Engineer: A phenylalanine flanked by arginines marks this helical site on our target, LYR motif-containing protein 4.

The target sequence is: MAASSRAQVLDLYRAMMRESKHFSAYNYRMYAVRRIRDAFRENKNVKDPVEIQALVNKAKRDLEIIRRQVHIGQLYSTDKLIIENQEKPRT

The starting 67-residue minibinder is: SMSVMEKLDALDAQQDKLDAMNDELQRLIAAGDDEKAEKIRERIHKAEERLDQMMADIIIHMAAEQQ

Predicted complex (target, then binder):
């Protein structure tokens, strides 16, 4: 159980790394990388199974935040918002 | 051997290098030097790939140390 939760935390960190690459802006990508780096520092000395579960929960929340921010950024891209058949024409 | 902490310090240094390259990119864009700007974009891309490899390596070592 503890080994599975530890593996889950690390898989969540890999997912955060993967999602951060979807940011088009350099500053957002590097901010996401800094959050992952801080998570690494928090994780490195944690051995207690209860604390590992807390890291799992935090990583899930952080991943959701990153996914939401990436999605919001894509919605506000002018290239993404100009869709011929799905919104009113620009005139 | 290089500990996770030493790897994290190296990661910080890599991020500092990237920030410096991005600052230079912005300066070159403002100067209109498109040729040099494109070359440094390629260097930034490669440095970001290295950053990703460093983070993946940290995860591998964290998994090994937890055993």
């Amino acid at each position: 159980m503890a080994a599975s939760s530890r593996a889950q935390v690390l898989d969540l960190y890999r997912a955060m790394m993967r999602e951060s690459k979807h940011f088009s802006a350099y500053n957002y990508r590097m901010y996401a990388v800094r959050r992952i780096r801080d998570a690494f520092r928090e994780n490195k000395n944690v051995k207690d199974p209860v604390e590992i579960q807390a890291l799992v929960n935090k990583a899930k929340r952080d991943l959701e935040i990153i996914r939401r921010q990436v999605h919001i950024g894509q919605l506000y891209s002018t290239d993404k918002l100009i869709i011929e058949n799905q919104e009113k024409p620009r005139t | 051997s290089m500990s996770v902490m030493e790897k994290l310090d190296a990661l910080d240094a890599q991020q500092d290098k990237l920030d410096a390259m991005n600052d230079e990119l912005q300066r070159l864009i403002a100067a209109g030097d498109d040729e040099k700007a494109e070359k440094i974009r390629e260097r930034i891309h490669k440095a970001e790939e290295r950053l990703d490899q460093m983070m993946a390596d940290i995860i591998i070592h964290m998994a090994a140390e937890q055993q």

Analyst: That is target Phe40, and the binder lays two helices against it. Every structure and binding outcome here is computed, not measured.

Engineer: In round one, does leucine in place of Ile59 make the binder stickier?

Analyst: No, it is predicted to be far less sticky. Ile59, on the second helix, rests against target Leu10, Tyr13, Arg14 and Phe40. The variant has no reliable placement, so contacts cannot explain the loss. The start remains the parent sequence, which changes only when a variant beats it.

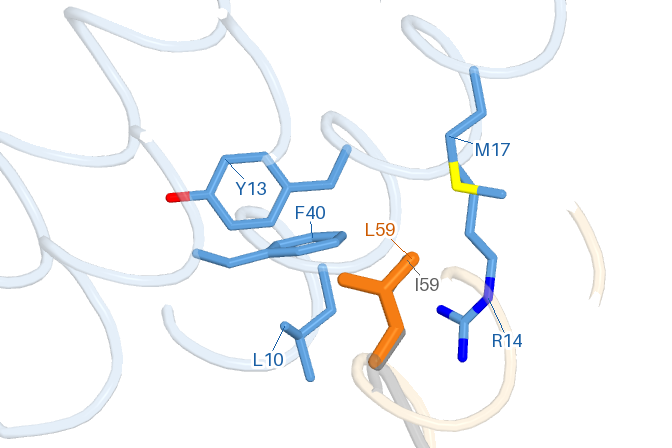
Leucine (orange) in place of Ile59 (gray) is overlaid on the earlier pose beside target Tyr13 and Phe40 (blue). Here and below, any dashes link polar atoms that lie close in one sampled model; a bond that most other predictions lack is treated as absent in the text.

Engineer: Would glycine in place of Met5 make binding worse or better?

Analyst: Better, by prediction, so it carries forward. Met5, early in the first helix, leans on target Lys44, which glycine only grazes. Bulk may be unhelpful here, though less contact does not itself explain a gain.

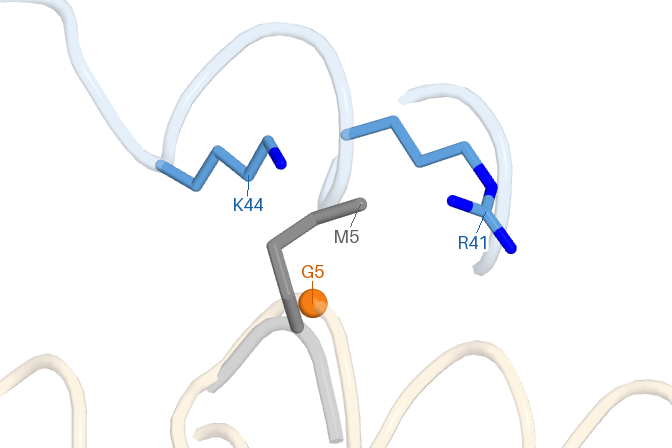
Glycine in place of Met5, with target Arg41 and Lys44.

Engineer: How does methionine in place of Gln15 stack up against the parent sequence?

Analyst: Ahead in predicted binding, and it joins Gly5. On the first helix, Gln15 hydrogen-bonds to target Arg37 and the Met30 backbone. Methionine instead nestles among target Met30, Val33, Arg34 and Arg37, and new contacts appear elsewhere. Broader nonpolar packing may outweigh the lost bonds in this background.

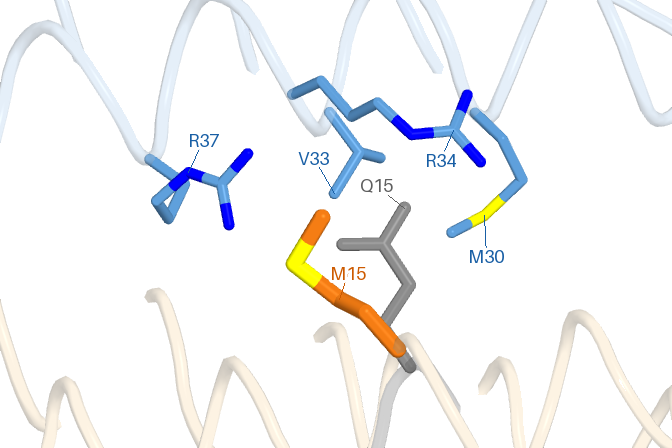
Methionine in place of Gln15, with target Met30, Val33, Arg34 and Arg37.

Engineer: What does phenylalanine in place of Leu8 do to affinity?

Analyst: It sharply reduces predicted affinity. Leu8, on the first helix, sits against target Phe40 and Arg41. The ring also reaches target Lys44, but salt bridges from binder Asp9 to target Arg41 and binder Asp52 to target Arg29 disappear. Its bulk may disturb the fit.

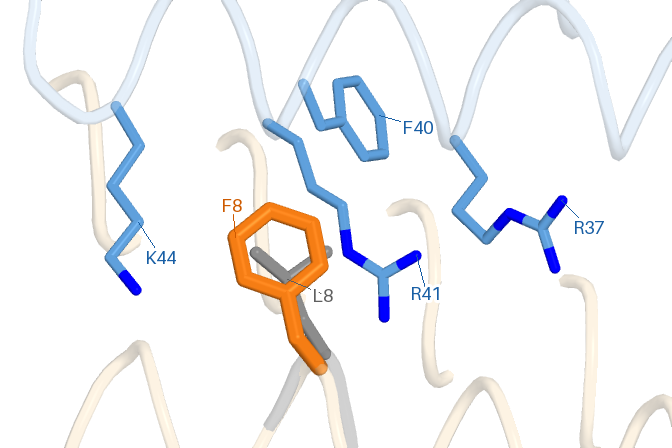
Phenylalanine in place of Leu8, with target Phe40, Arg41 and Lys44.

Engineer: What is expected from methionine in place of Gly5, phenylalanine in place of Leu8 and leucine in place of Ile59?

Analyst: Probably much diminished binding. No dependable pose emerges. Two replacements alter side chains touching target Phe40, but this round cannot apportion blame.

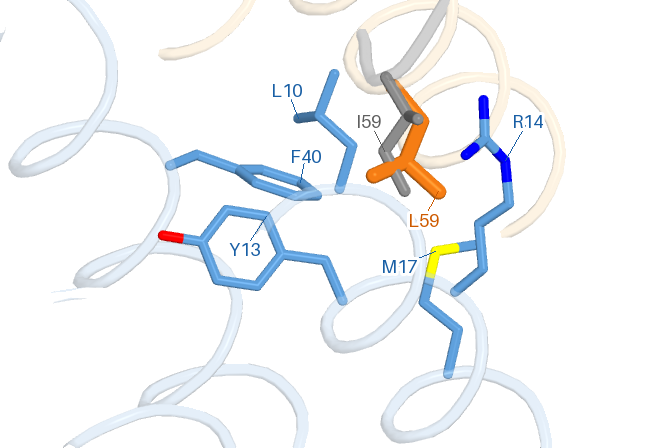
Leucine in place of Ile59, overlaid on the earlier pose near target Tyr13 and Phe40.

Engineer: Would you keep or drop phenylalanine in place of Leu8, alanine in place of Leu11 and leucine in place of Ile59?

Analyst: Drop them; modelled binding suffers badly. All three original residues touch target Phe40, and the variant cannot be placed with confidence. Disrupted packing around that ring is a possible cause.

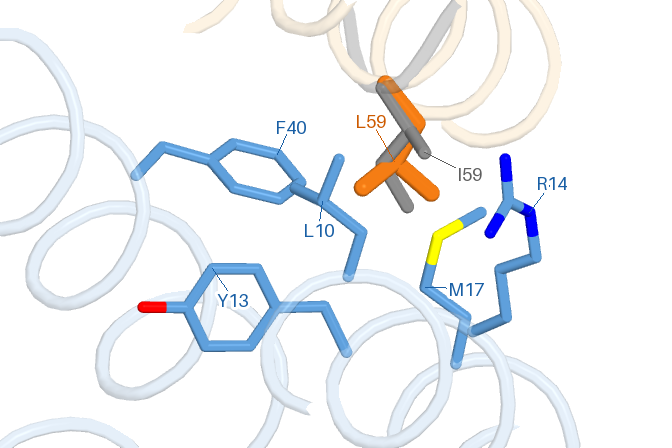
Leucine in place of Ile59, overlaid on the earlier pose near target Met17 and Phe40.

Engineer: Does methionine in place of Gly5, alone, make the binder stickier?

Analyst: No, far less sticky in the prediction. Glycine's faint contact with target Lys44 gives way to an uncertain pose. This agrees with round two, although the start docks with Met5, so the severity is unexplained.

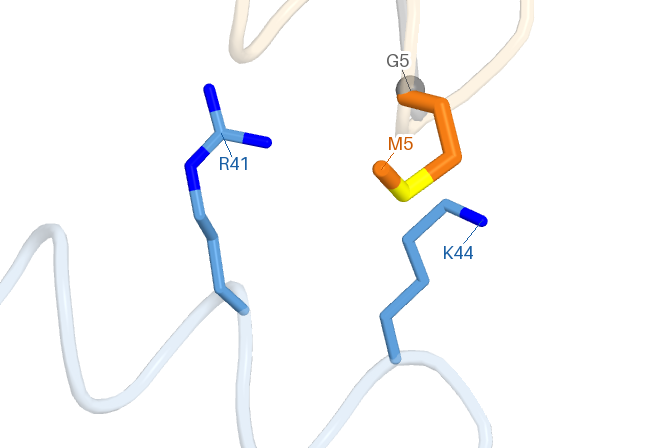
Methionine in place of Gly5, overlaid on the earlier pose near target Arg41 and Lys44.

Engineer: Would tyrosine in place of Leu51 make binding worse or better?

Analyst: Worse, as computed. Either side chain reaches from the second helix to target Met30 and Val33, but with tyrosine, binder Asp52 loses target Lys21 and Arg29, and binder Ile59 loses target Met17. The larger ring may nudge that helix.

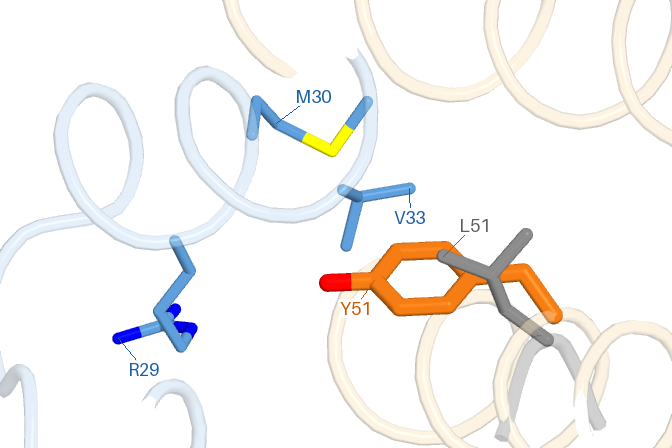
Tyrosine in place of Leu51, with target Arg29, Met30 and Val33.

Engineer: How do serine in place of Asn22, tyrosine in place of Glu48 and alanine in place of Ile58 compare with the parent sequence?

Analyst: Behind it in predicted binding, with a different pose. Binder position 22 moves from target Tyr26 to Met30, and position 58 leaves target Phe40. Glu48 makes little contact, whereas tyrosine hydrogen-bonds to target Ser20 and touches Lys21 and Val33. No single replacement can be blamed.

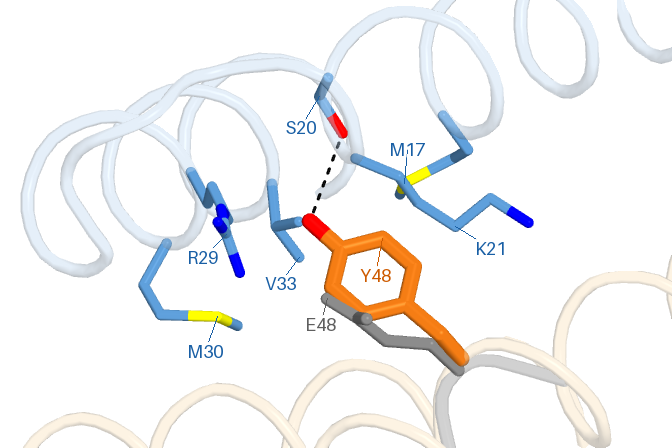
Tyrosine in place of Glu48 near target Ser20 and Lys21, with the old binder overlaid on the new pose.

Engineer: What does aspartate in place of Met55 do to affinity?

Analyst: It greatly reduces computed affinity. Met55, on the second helix, spans target Met17, Val33 and Phe40, while aspartate reaches only Met17. A short, charged side chain probably pays to shed water without filling this greasy patch.

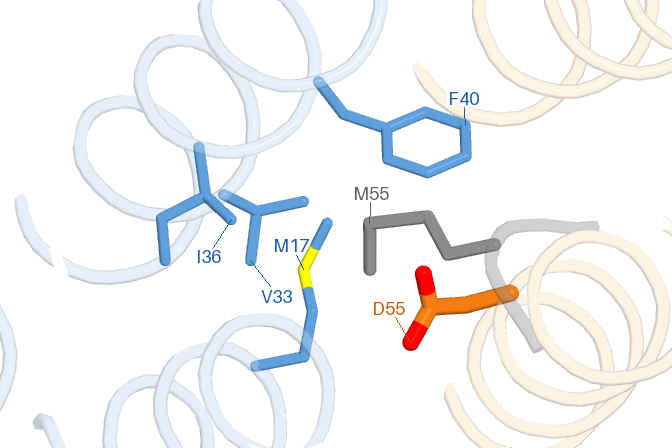
Aspartate in place of Met55, with target Met17, Val33 and Phe40.

Engineer: What is expected from alanine in place of Leu8, isoleucine in place of Leu18 and glutamate in place of Ala63?

Analyst: Much weaker predicted binding, with no trustworthy pose. Leu8 covers target Phe40 and Arg41, Leu18 meets target Tyr26 and Met30, and Ala63 skims target Leu10. Lost leucine packing may matter, but the effects are entangled.

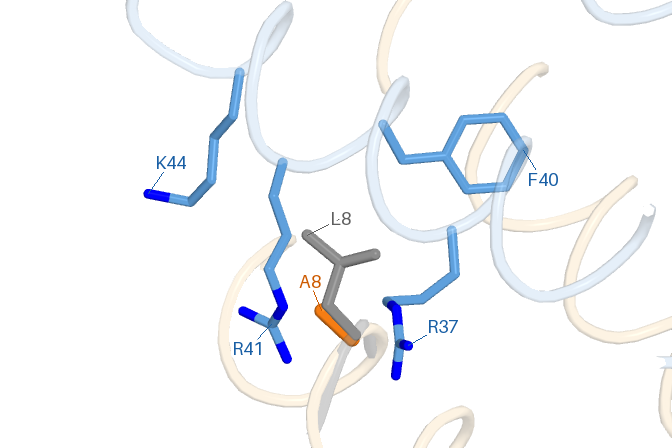
Alanine in place of Leu8, overlaid on the earlier pose near target Phe40 and Arg41.

Engineer: Would you keep or drop glutamate in place of Leu8, asparagine in place of Leu18 and methionine in place of Ile58?

Analyst: Drop them; predicted binding suffers. The binder docks differently: Glu8 forms a salt bridge with target Arg6, Asn18 has no lasting contact, and position 58 trades target Phe40 for Leu10. A new charge pair need not mean a better interface.

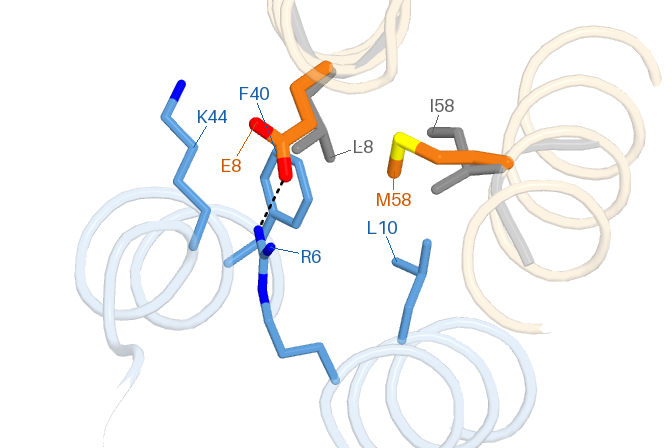
Glutamate in place of Leu8 and methionine in place of Ile58, in the new pose near target Arg6, Leu10 and Phe40.

Engineer: Does isoleucine in place of Leu18, alone, make the binder stickier?

Analyst: No, far less sticky as modelled. Leu18, on the first helix, contacts target Tyr26 and Met30. Isoleucine scarcely reaches Tyr26, and the backbone hydrogen bonds from binder positions 18 and 19 to that tyrosine vanish. Branching nearer the backbone may spoil the fit.

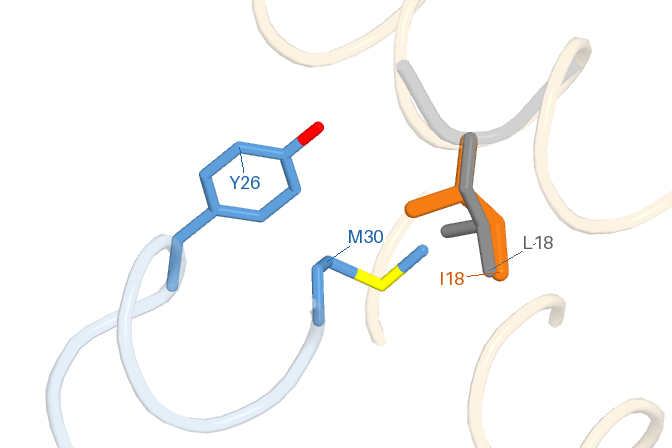
Isoleucine in place of Leu18, with target Tyr26 and Met30.

Engineer: Would leucine in place of Ala63 make binding worse or better?

Analyst: Far worse, by prediction. Ala63, near the second helix's end, just brushes target Leu10. Leucine meets target Val56, outside the original site, and the pose shifts. The added bulk may favor a poorer alignment.

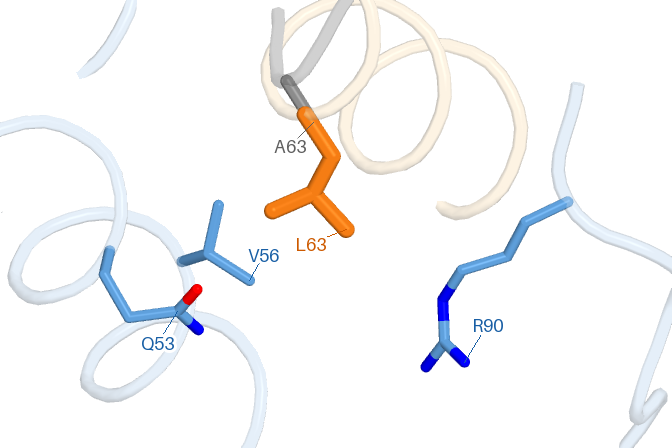
Leucine in place of Ala63 near target Val56, with the old binder overlaid on the new pose.

Engineer: How do tyrosine in place of Asp12, phenylalanine in place of Asn22 and leucine in place of Ile59 stack up?

Analyst: Far behind the parent sequence in modelled binding. Asp12's salt bridges to target Arg37 and Arg41 are gone. In a changed pose, Tyr12 lies on target Phe40 and Arg41, Phe22 spreads beyond target Tyr26, and Leu59 moves to target Ala7, Leu10 and Asp11. Lost charge pairing may contribute, but is not isolated.

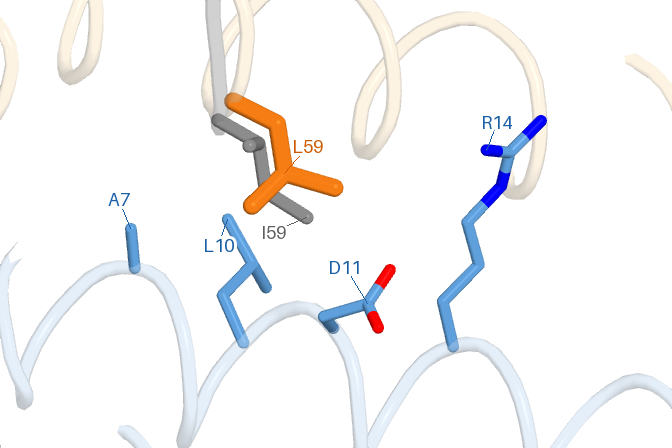
Leucine in place of Ile59, in the new pose near target Ala7, Leu10 and Asp11.

Engineer: What does glutamate in place of Met15 do to affinity?

Analyst: It steeply reduces predicted affinity, leaving no credible pose. Despite the nearby arginines, methionine also lies against target Met30 and Val33, where partly burying a charge is probably costly.

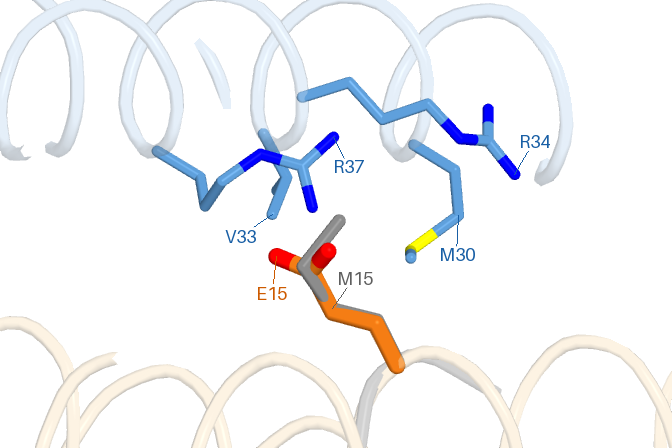
Glutamate in place of Met15, overlaid on the earlier pose near target Met30, Val33 and Arg37.

Engineer: What is expected from alanine in place of Leu11, glutamine in place of Met15 and leucine in place of Ile59?

Analyst: Improved predicted binding, so all three carry forward. Ala11 keeps target Arg37 but releases Phe40. Gln15 regains its hydrogen bonds to target Arg37 and the Met30 backbone, Leu59 sits on target Tyr13, Arg14 and Phe40, and binder Leu8 adds target Arg37 and Lys44. Earlier single replacements favor Ile59 and Met15, so context seems to matter. Alanine may make room for the others, but none earns separate credit.

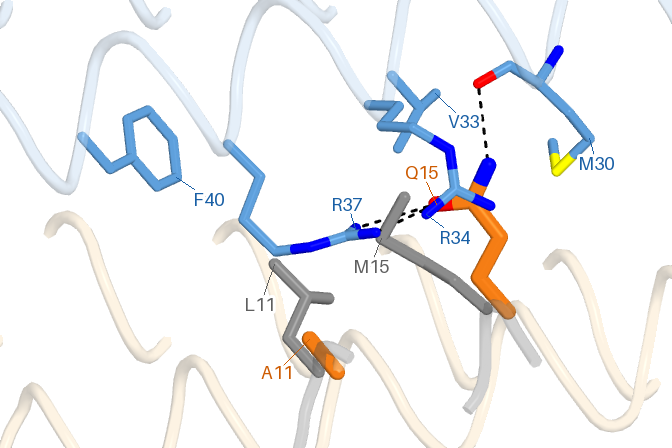
Glutamine in place of Met15 and alanine in place of Leu11, with target Met30, Arg37 and Phe40.

Engineer: Which design is best overall?

Analyst: That one, predicted to bind far better than the start. It differs by Gly5, Ala11 and Leu59.

Its sequence is: SMSVGEKLDAADAQQDKLDAMNDELQRLIAAGDDEKAEKIRERIHKAEERLDQMMADILIHMAAEQQ

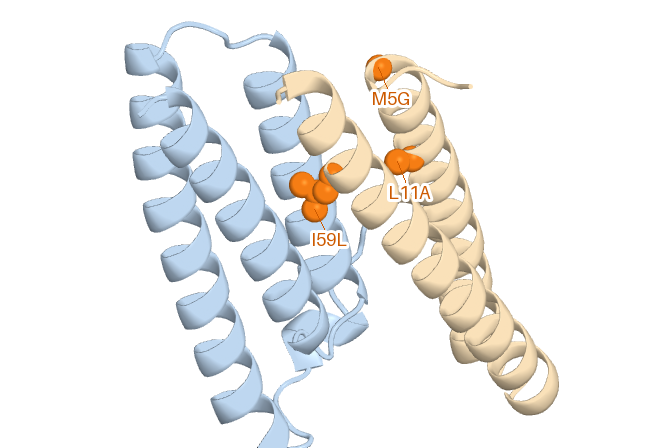
The final complex, with the target pale blue, the binder pale orange and side chains differing from the start as orange spheres.

Engineer: What does this target want from a binder?

Analyst: The predictions favor nonpolar side chains around target Phe40, supplied by binder Leu8, Met55, Ile58, Leu59 and Met62, with Leu51 against target Met30 and Val33. Acidic residues border that core: binder Asp9, Asp12, Asp19 and Glu48 pair with target arginines. Binder Leu18 and Asp19 hold target Tyr26 through hydrogen bonds.

They also favor small residues at binder positions 5 and 63. Positions 11, 15 and 59 are best judged together: methionine at 15 and isoleucine at 59 do well alongside Leu11, but Ala11, Gln15 and Leu59 do better as a set. The predictions disfavor aromatic rings at 8 and 51, negative charge at 15 and 55, and isoleucine at 18.